Nanobody mutations against an Alteribacillus thioredoxin

Target, thioredoxin from Alteribacillus: MENETSILLFSKEENLYEEKPYYQALLHLNKQCGNEEMNIKIVSANNNDLVKYLGIKTFPSLYVMEGKNMQSVYEGEADSFNIETFLKKNIRCEKGKEMND

Starting nanobody, numbered sequentially along the chain: QVQLVESGGGLVQAGGSLRLSCAASGFTRGVFMLWWYRQAPGKEREWVAAIMSIVDYKWYADSVKGRFTISRDNAKNTVYLQMNSLKPEDTAVYYCNVVVVGDDGTTVDYWGQGTQVTVSA

Folding the sequences together gives this model.
């Protein structure tokens, strides 16, 4: 079984503008780590089996997965600095070195 | 410096089509997310469609699903909004907004000046 890092953003489309800091943070992560090293997916709140299965109740929320295992969750303020800090602490990328200081 | 130029607006009869373009001058390299917004007189600005360069996902507001299509042309650094089956309630100024993260990690948020779309009954 392959341990692939995936980043799932659970999005509520009607609030797309308010979710902007999340997208800004994901763009930053992609720039630091390269597209081929990160598996970023957008998951809609509407009629999605994964939302129901995981019991996602907060939107937006950002999940870091290793394979099928949930490693960490961000449900904080829509602030790109806080979201980037979360991602730096929980994501390792080969090109950008470790996300720790 | 990046500037956004919207084009393709105009006057069209209900049922007609228009294609809006949002072209970025001065883009060198980067990843981005782009929104199309619209604002009718006396109304709040609302998003209409969005596209993000790093995922294969497109957003549409419910009021335009099935009628509008967002797309991009990487060779021209241009994002399009194809608007079909236009209705008088689609009359608005349409704006593009883009967030870009460049090769140096700098984040910039740009807005275009807008293009008028008028749909007559």
């Amino acid at each position: 079984m392959e341990n692939e890092t995936s980043i799932l953003l659970f999005s509520k489309e009607e609030n797309l503008y308010e979710e902007k800091p999340y997208y800004q943070a994901l763009l930053h992560l992609n720039k630091q780590c390269g597209n081929e090293e990160m598996n970023i997916k957008i998951v809609s709140a509407n009629n999605n089996d994964l939302v129901k299965y995981l019991g996602i109740k907060t939107f937006p929320s950002l999940y870091v997965m290793e394979g099928k295992n949930m490693q960490s969750v961000y449900e904080g303020e829509a602030d790109s600095f806080n979201i980037e800090t979360f991602l730096k602490k929980n994501i390792r990328c080969e090109k950008g070195k470790e996300m720790n200081d | 410096q990046v500037q956004l130029v919207e084009s393709g607006g105009g006057l069209v009869q209900a049922g007609g089509s228009l294609r809006l373009s949002c072209a970025a001058s001065g883009f060198t390299r980067g990843v981005f997310m782009l929104w199309w917004y619209r604002q009718a007189p006396g109304k709040e600005r609302e998003w209409v469609a969005a596209i993000m360069s790093i995922v294969d996902y497109k957003w549409y507001a419910d009021s335009v699903k099935g009628r509008f299509t967002i797309s991009r042309d990487n060779a021209k650094n241009t994002v399009y909004l194809q608007m079909n089956s236009l209705k008088p309630e689609d009359t608005a100024v349409y704006y593009c907004n883009v967030v870009v993260v460049g090769d140096d990690g700098t984040t910039v948020d740009y807005w275009g000046q807008g293009t008028q779309v008028t749909v007559s009954a």

All structures and outcomes described here were predicted by a model, and none was measured experimentally.

1. Phe32Asp/Ile54Thr/Thr107Gly caused a large fall in predicted affinity, and the starting design remained the baseline. Ile54 in CDR2 had rested against target Leu26, Leu27 and Asn30, Phe32 in CDR1 had grazed Leu27, and Thr107 in CDR3 had hydrogen-bonded to target His28. The candidate could not be placed reliably on the target, and no single mutation could be blamed.

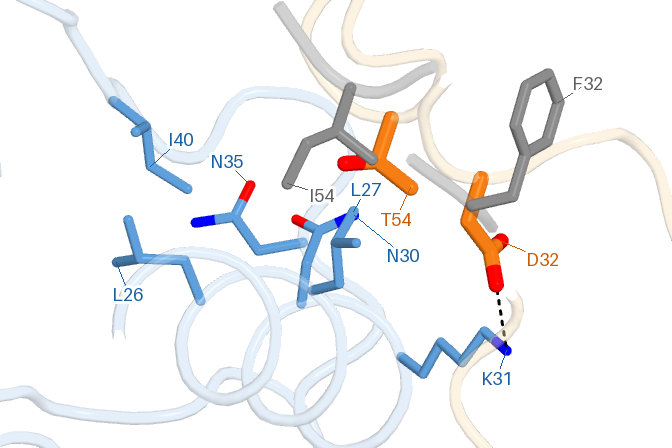
Ile54Thr and Phe32Asp near target Leu26, Leu27 and Asn30, with old side chains in gray, new ones in orange and target residues in blue. Here and below, any dashes link polar atoms that lie close in one sampled model; the text follows the consensus of the predictions, so the two can differ.

2. With Ile54Tyr alone, predicted affinity dropped sharply. Again no dependable binding mode emerged. The site beside target Leu26, Leu27 and Asn30 probably suited a compact aliphatic group better than a bulky aromatic ring.

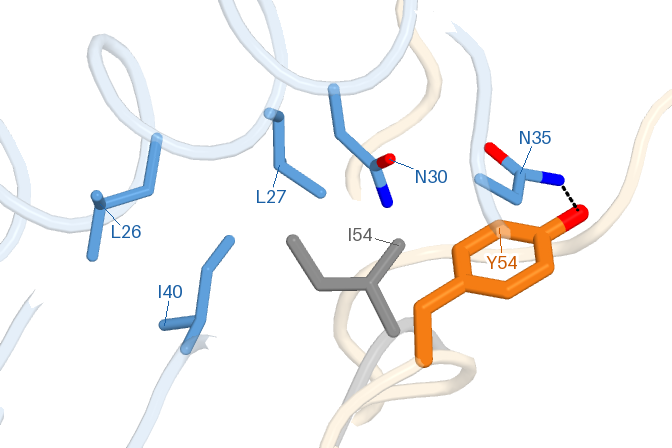
Ile54Tyr beside target Leu26, Leu27 and Asn30.

3. Met52Phe raised predicted affinity and became the baseline. In CDR2, methionine had contacted target Tyr23 and Leu27; phenylalanine kept both and also reached Leu26 and Ile42. The ring apparently filled this hydrophobic patch more completely. Nearby, binder Val99 picked up Leu27, while Val31 drew away from it, Ile54 left Leu26, and Tyr57 lost its hydrogen bond to target Glu13.

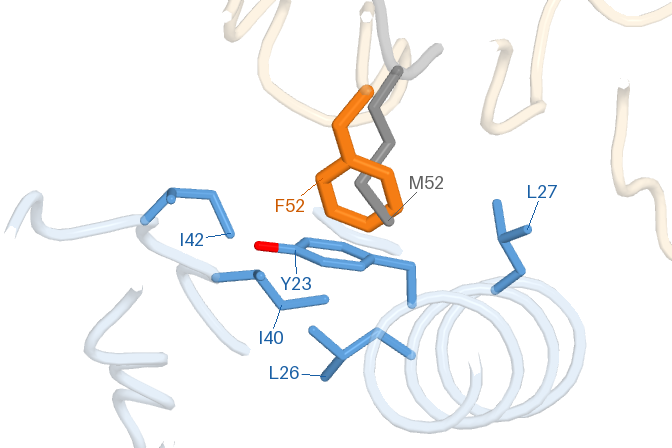
Met52Phe among target Tyr23, Leu26, Leu27 and Ile42.

4. Gly102Asp/Thr107Ile, both in CDR3, was predicted to be neutral and was not kept. Aspartate, like glycine, only brushed target Lys31, forming no salt bridge despite its charge. Isoleucine lay against target Gln24 as threonine had.

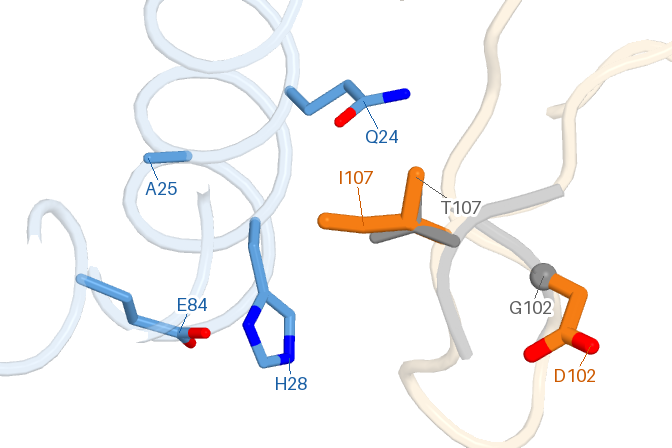
Thr107Ile and Gly102Asp, with target Gln24 and His28.

5. Predicted affinity rose with Val31Ala/Ile54Leu, giving a new baseline. Binder position 31 in CDR1 stayed at the fringe of target Leu27 and Asn30, while Leu54 retained Asn30 but gave up isoleucine's packing on Leu27. These contacts did not explain the gain.

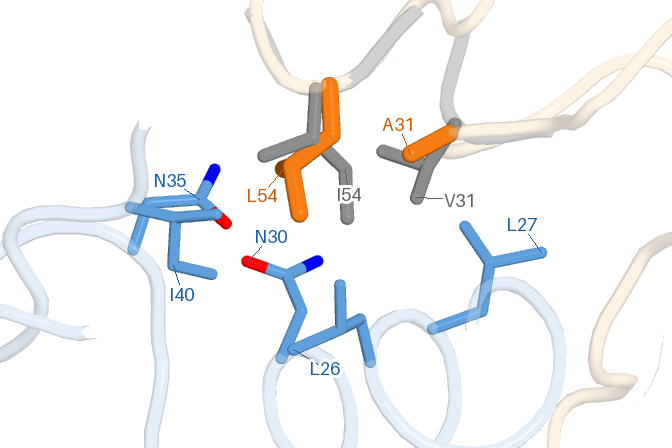
Ile54Leu and Val31Ala near target Leu27 and Asn30.

6. Val99Ile left predicted affinity about the same, and the baseline stood. The longer CDR3 side chain kept valine's contacts with target Lys20 and Gln24 and added Leu27. That leucine was already covered by binder Phe52, which may be why reaching it brought no benefit.

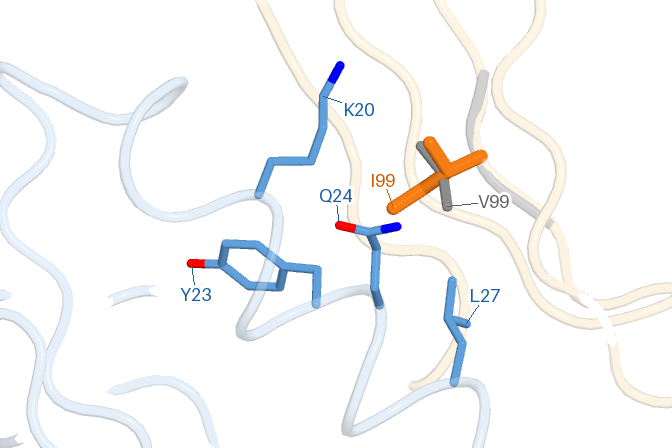
Val99Ile with target Lys20, Gln24 and Leu27.

7. Leu54Pro/Gly105Arg/Thr107Arg was predicted to be strongly deleterious. Pro54 still met target Asn30 and also contacted Leu27, but neither CDR3 arginine settled on the target. The hydrogen bonds from the Gly105 backbone and Thr107 to target His28 disappeared, as did the packing on Gln24 and the bond between binder Trp59 and target Ser11. Disengagement of CDR3 was a plausible cause, although proline could also have strained CDR2.

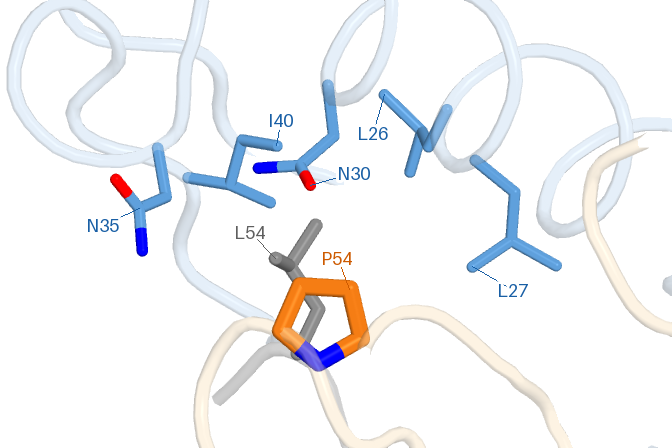
Leu54Pro near target Leu27 and Asn30.

8. Predicted affinity decreased with Phe52Tyr/Asp109His. Tyr52 hydrogen-bonded to the backbone of target Tyr23 and still packed against Tyr23 and Leu27, but no longer against Leu26 or Ile42. In CDR3, His109 merely skimmed target Gln24, where aspartate had formed a salt bridge with Lys20. Binder Asn97 and Val99 also lost Lys20, and Trp59 lost Ser11. Added packing on target Leu16 and Tyr17 did not compensate, and either mutation could have been responsible.

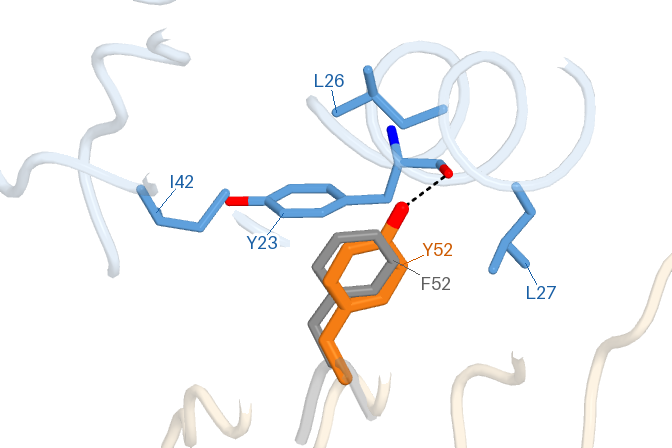
Phe52Tyr among target Tyr23, Leu26, Leu27 and Ile42.

9. Phe32Tyr/Leu54Ile/Val55Thr increased predicted affinity and was adopted as the baseline. The restored Ile54 spanned target Leu27, Asn30 and Ile40, and Thr55 added Ile42 to valine's contact with Ile40. Tyr32 stayed peripheral to Leu27, while binder Trp35 gained target Tyr17. Broader CDR2 packing was a likely contributor, though no mutation was isolated. The gain came even though binder Asn97, Val99 and Asp109 all let go of target Lys20, suggesting those interactions were dispensable.

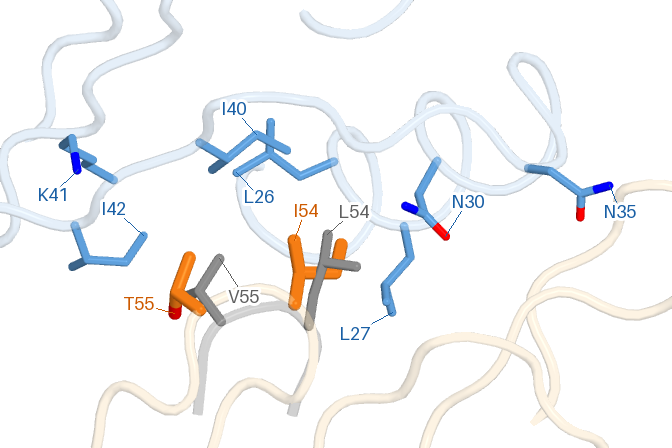
Leu54Ile and Val55Thr with target Leu27, Asn30, Ile40 and Ile42.

10. Arg29Ser/Thr106Asp made no appreciable difference to predicted affinity and was set aside. Position 29 in CDR1 had no persistent target contact with either side chain, and aspartate in CDR3 gave up only threonine's glancing approach to target His28.

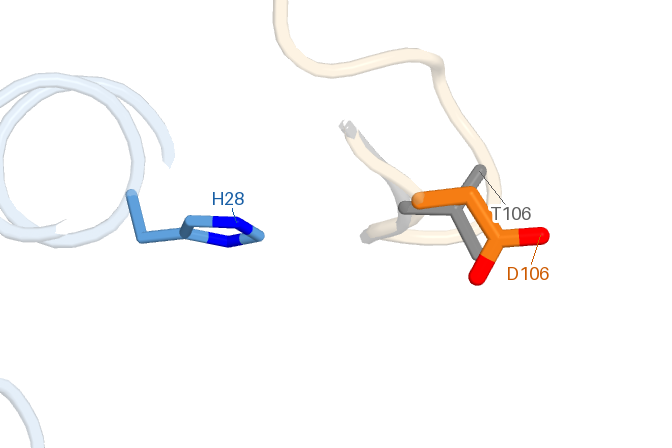
Thr106Asp near target His28.

11. For Tyr57His/Gly105Lys, predicted affinity held steady, so the baseline was retained. His57 in CDR2 took over tyrosine's packing on target Ile42. Lys105 preserved the backbone hydrogen bond to target His28 and lay against Lys31, so glycine was not required for that bond. Binder Trp47 gained target Tyr17, while Trp59 lost its bond to Ser11.

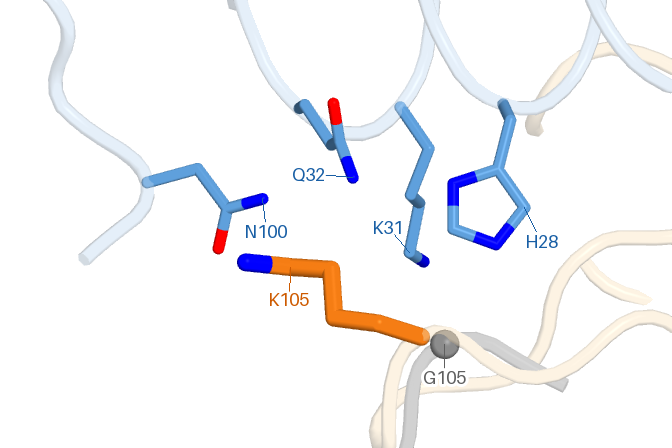
Gly105Lys with target His28 and Lys31.

12. Thr107Val was predicted to be neutral and was not carried forward. Valine, similar in shape but lacking the hydroxyl, kept the contact with target Gln24 and lost the hydrogen bond to His28. That bond therefore seemed to contribute little.

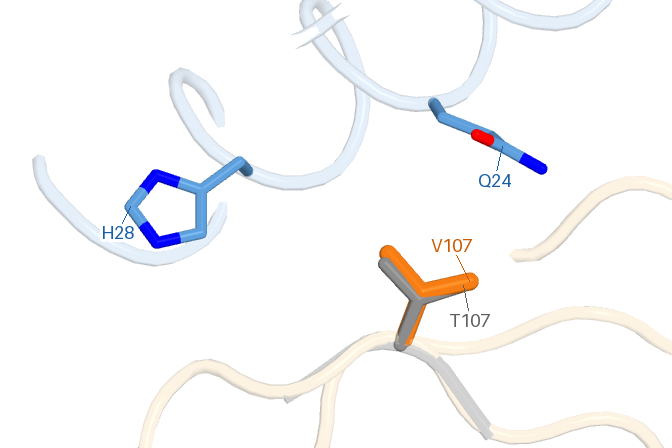
Thr107Val between target Gln24 and His28.

13. Predicted affinity fell steeply with Ile54Asn. Isoleucine's packing against target Leu27, Asn30 and Ile40 gave way to loose contact with Asn30, Glu37, Met38 and Ile40. Binder Tyr57 regained its hydrogen bond to target Glu13, but Tyr37 lost Tyr17 and Trp59 lost Ser11. An amide of similar size apparently could not replace the hydrocarbon at this largely nonpolar site.

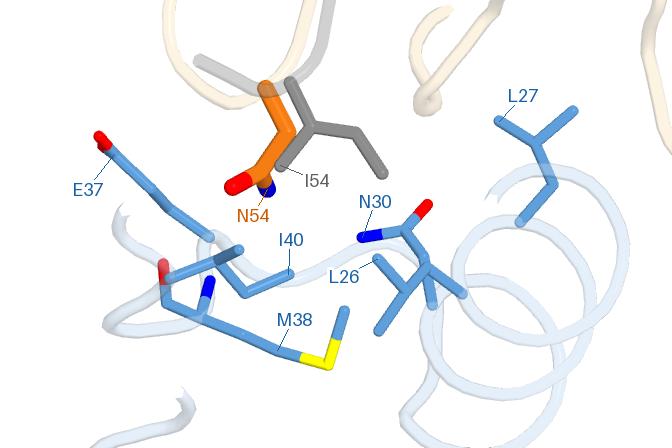
Ile54Asn with target Leu27, Asn30, Glu37, Met38 and Ile40.

14. Ala31Pro/Phe52Tyr/Gly105Tyr brought a large decrease in predicted affinity. Pro31 settled against target Asn30, and Tyr105 kept the backbone bond to His28 while reaching Lys31 and Gln32. Tyr52, however, lost target Tyr23 and Leu26, and neighboring Ile54 and Thr55 lost Leu27 and Ile42, respectively. The Trp59 bond to Ser11 also went. As in candidate 8, the hydroxyl at position 52 may have disturbed CDR2 packing, though it was never tested alone.

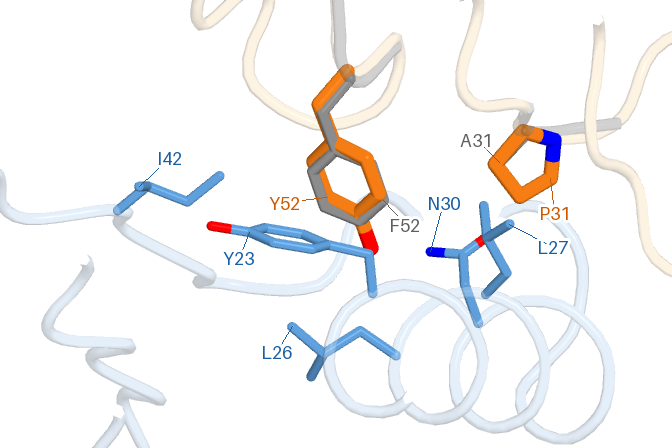
Phe52Tyr and Ala31Pro near target Tyr23, Leu26, Leu27 and Asn30.

15. Met33Val lowered predicted affinity. Methionine had extended from CDR1 to target Leu16 and Tyr23, whereas valine made only faint contact with Tyr23 and Leu27. Both are hydrophobic, so reach was probably what mattered.

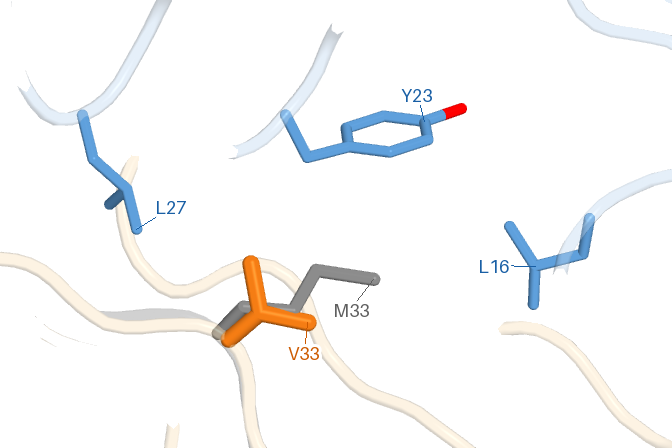
Met33Val with target Leu16, Tyr23 and Leu27.

16. Thr55Phe/Lys58Arg/Asp103Glu was predicted to be highly deleterious. In CDR2, Phe55 held target Ile40 but lost Ile42, and Arg58 abandoned lysine's marginal contact with Glu13. In CDR3, glutamate failed to maintain aspartate's salt bridge to target Lys31. Binder Trp35 also lost Leu16 and Tyr17, and Trp59 lost Ser11. New hydrogen bonds from binder Tyr57 to the Ile42 backbone and from Asn97 to Lys20 did not offset these changes, whose separate costs were unresolved.

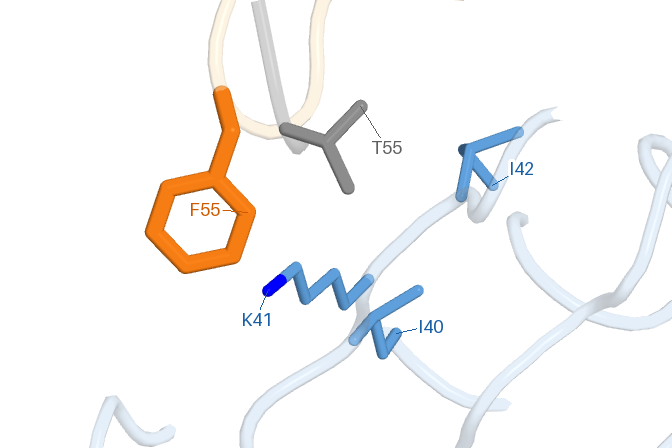
Thr55Phe beside target Ile40, Lys41 and Ile42.

17. With Ile54His/Val101Thr, predicted affinity declined. His54 hydrogen-bonded to target Asn30 and the Met38 backbone and packed against Met38 and Ile40. Thr101 in CDR3 bonded to the target His28 backbone and stayed against His28 and Lys31, while binder Gly105 lost its bond to His28. Both mutated residues left target Leu27, suggesting that the new polar contacts were a poor exchange for covering that leucine.

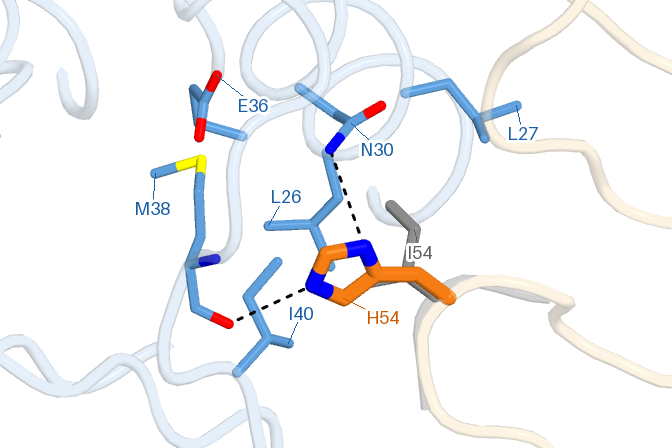
Ile54His with target Leu27, Asn30, Met38 and Ile40.

Candidate 9 was the best design overall, with a confidently modelled interface and much higher predicted affinity than the start. Its net mutations were Val31Ala/Phe32Tyr/Met52Phe/Val55Thr.

Final sequence: QVQLVESGGGLVQAGGSLRLSCAASGFTRGAYMLWWYRQAPGKEREWVAAIFSITDYKWYADSVKGRFTISRDNAKNTVYLQMNSLKPEDTAVYYCNVVVVGDDGTTVDYWGQGTQVTVSA

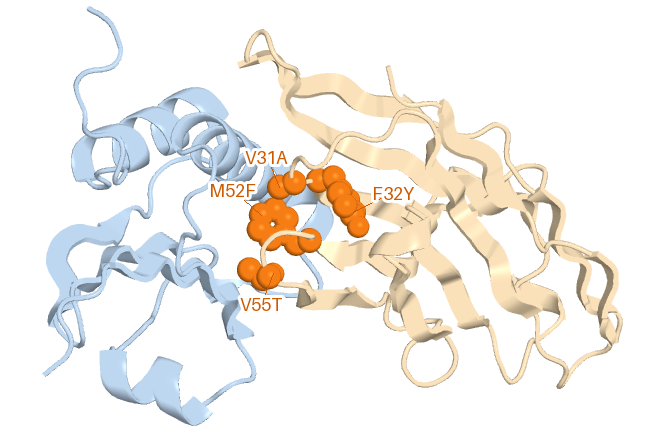
The final complex, with the target in pale blue, the binder in pale orange and side chains that differ from the start as orange spheres.

Overall, the predictions favored close hydrophobic coverage of target Tyr23, Leu26 and Leu27 on a helix and Ile40 and Ile42 on a strand. That meant phenylalanine at binder position 52, a branched aliphatic residue at 54 (isoleucine or leucine), and a small branched one at 55 (threonine or valine). The long Met33 side chain reached target Leu16 and Tyr23, with binder Trp35, Tyr37, Trp47 and Trp59 extending the coverage around Leu16 and Tyr17. Binder Val101 covered Leu27, His28 and Lys31, and salt bridges joined binder Asp103 to target Lys31 and binder Lys65 to target Glu13, although these were not tested individually.

The predictions most clearly disfavored tyrosine or asparagine at 54 and shortening Met33 to valine. Tyrosine at 52, phenylalanine at 55, and threonine, proline or histidine at 54 appeared only in poorer candidates, but always alongside other mutations. Conservative changes at 99 and 107 were tolerated without gain, and new hydrogen bonds did not rescue candidates that gave up hydrophobic packing.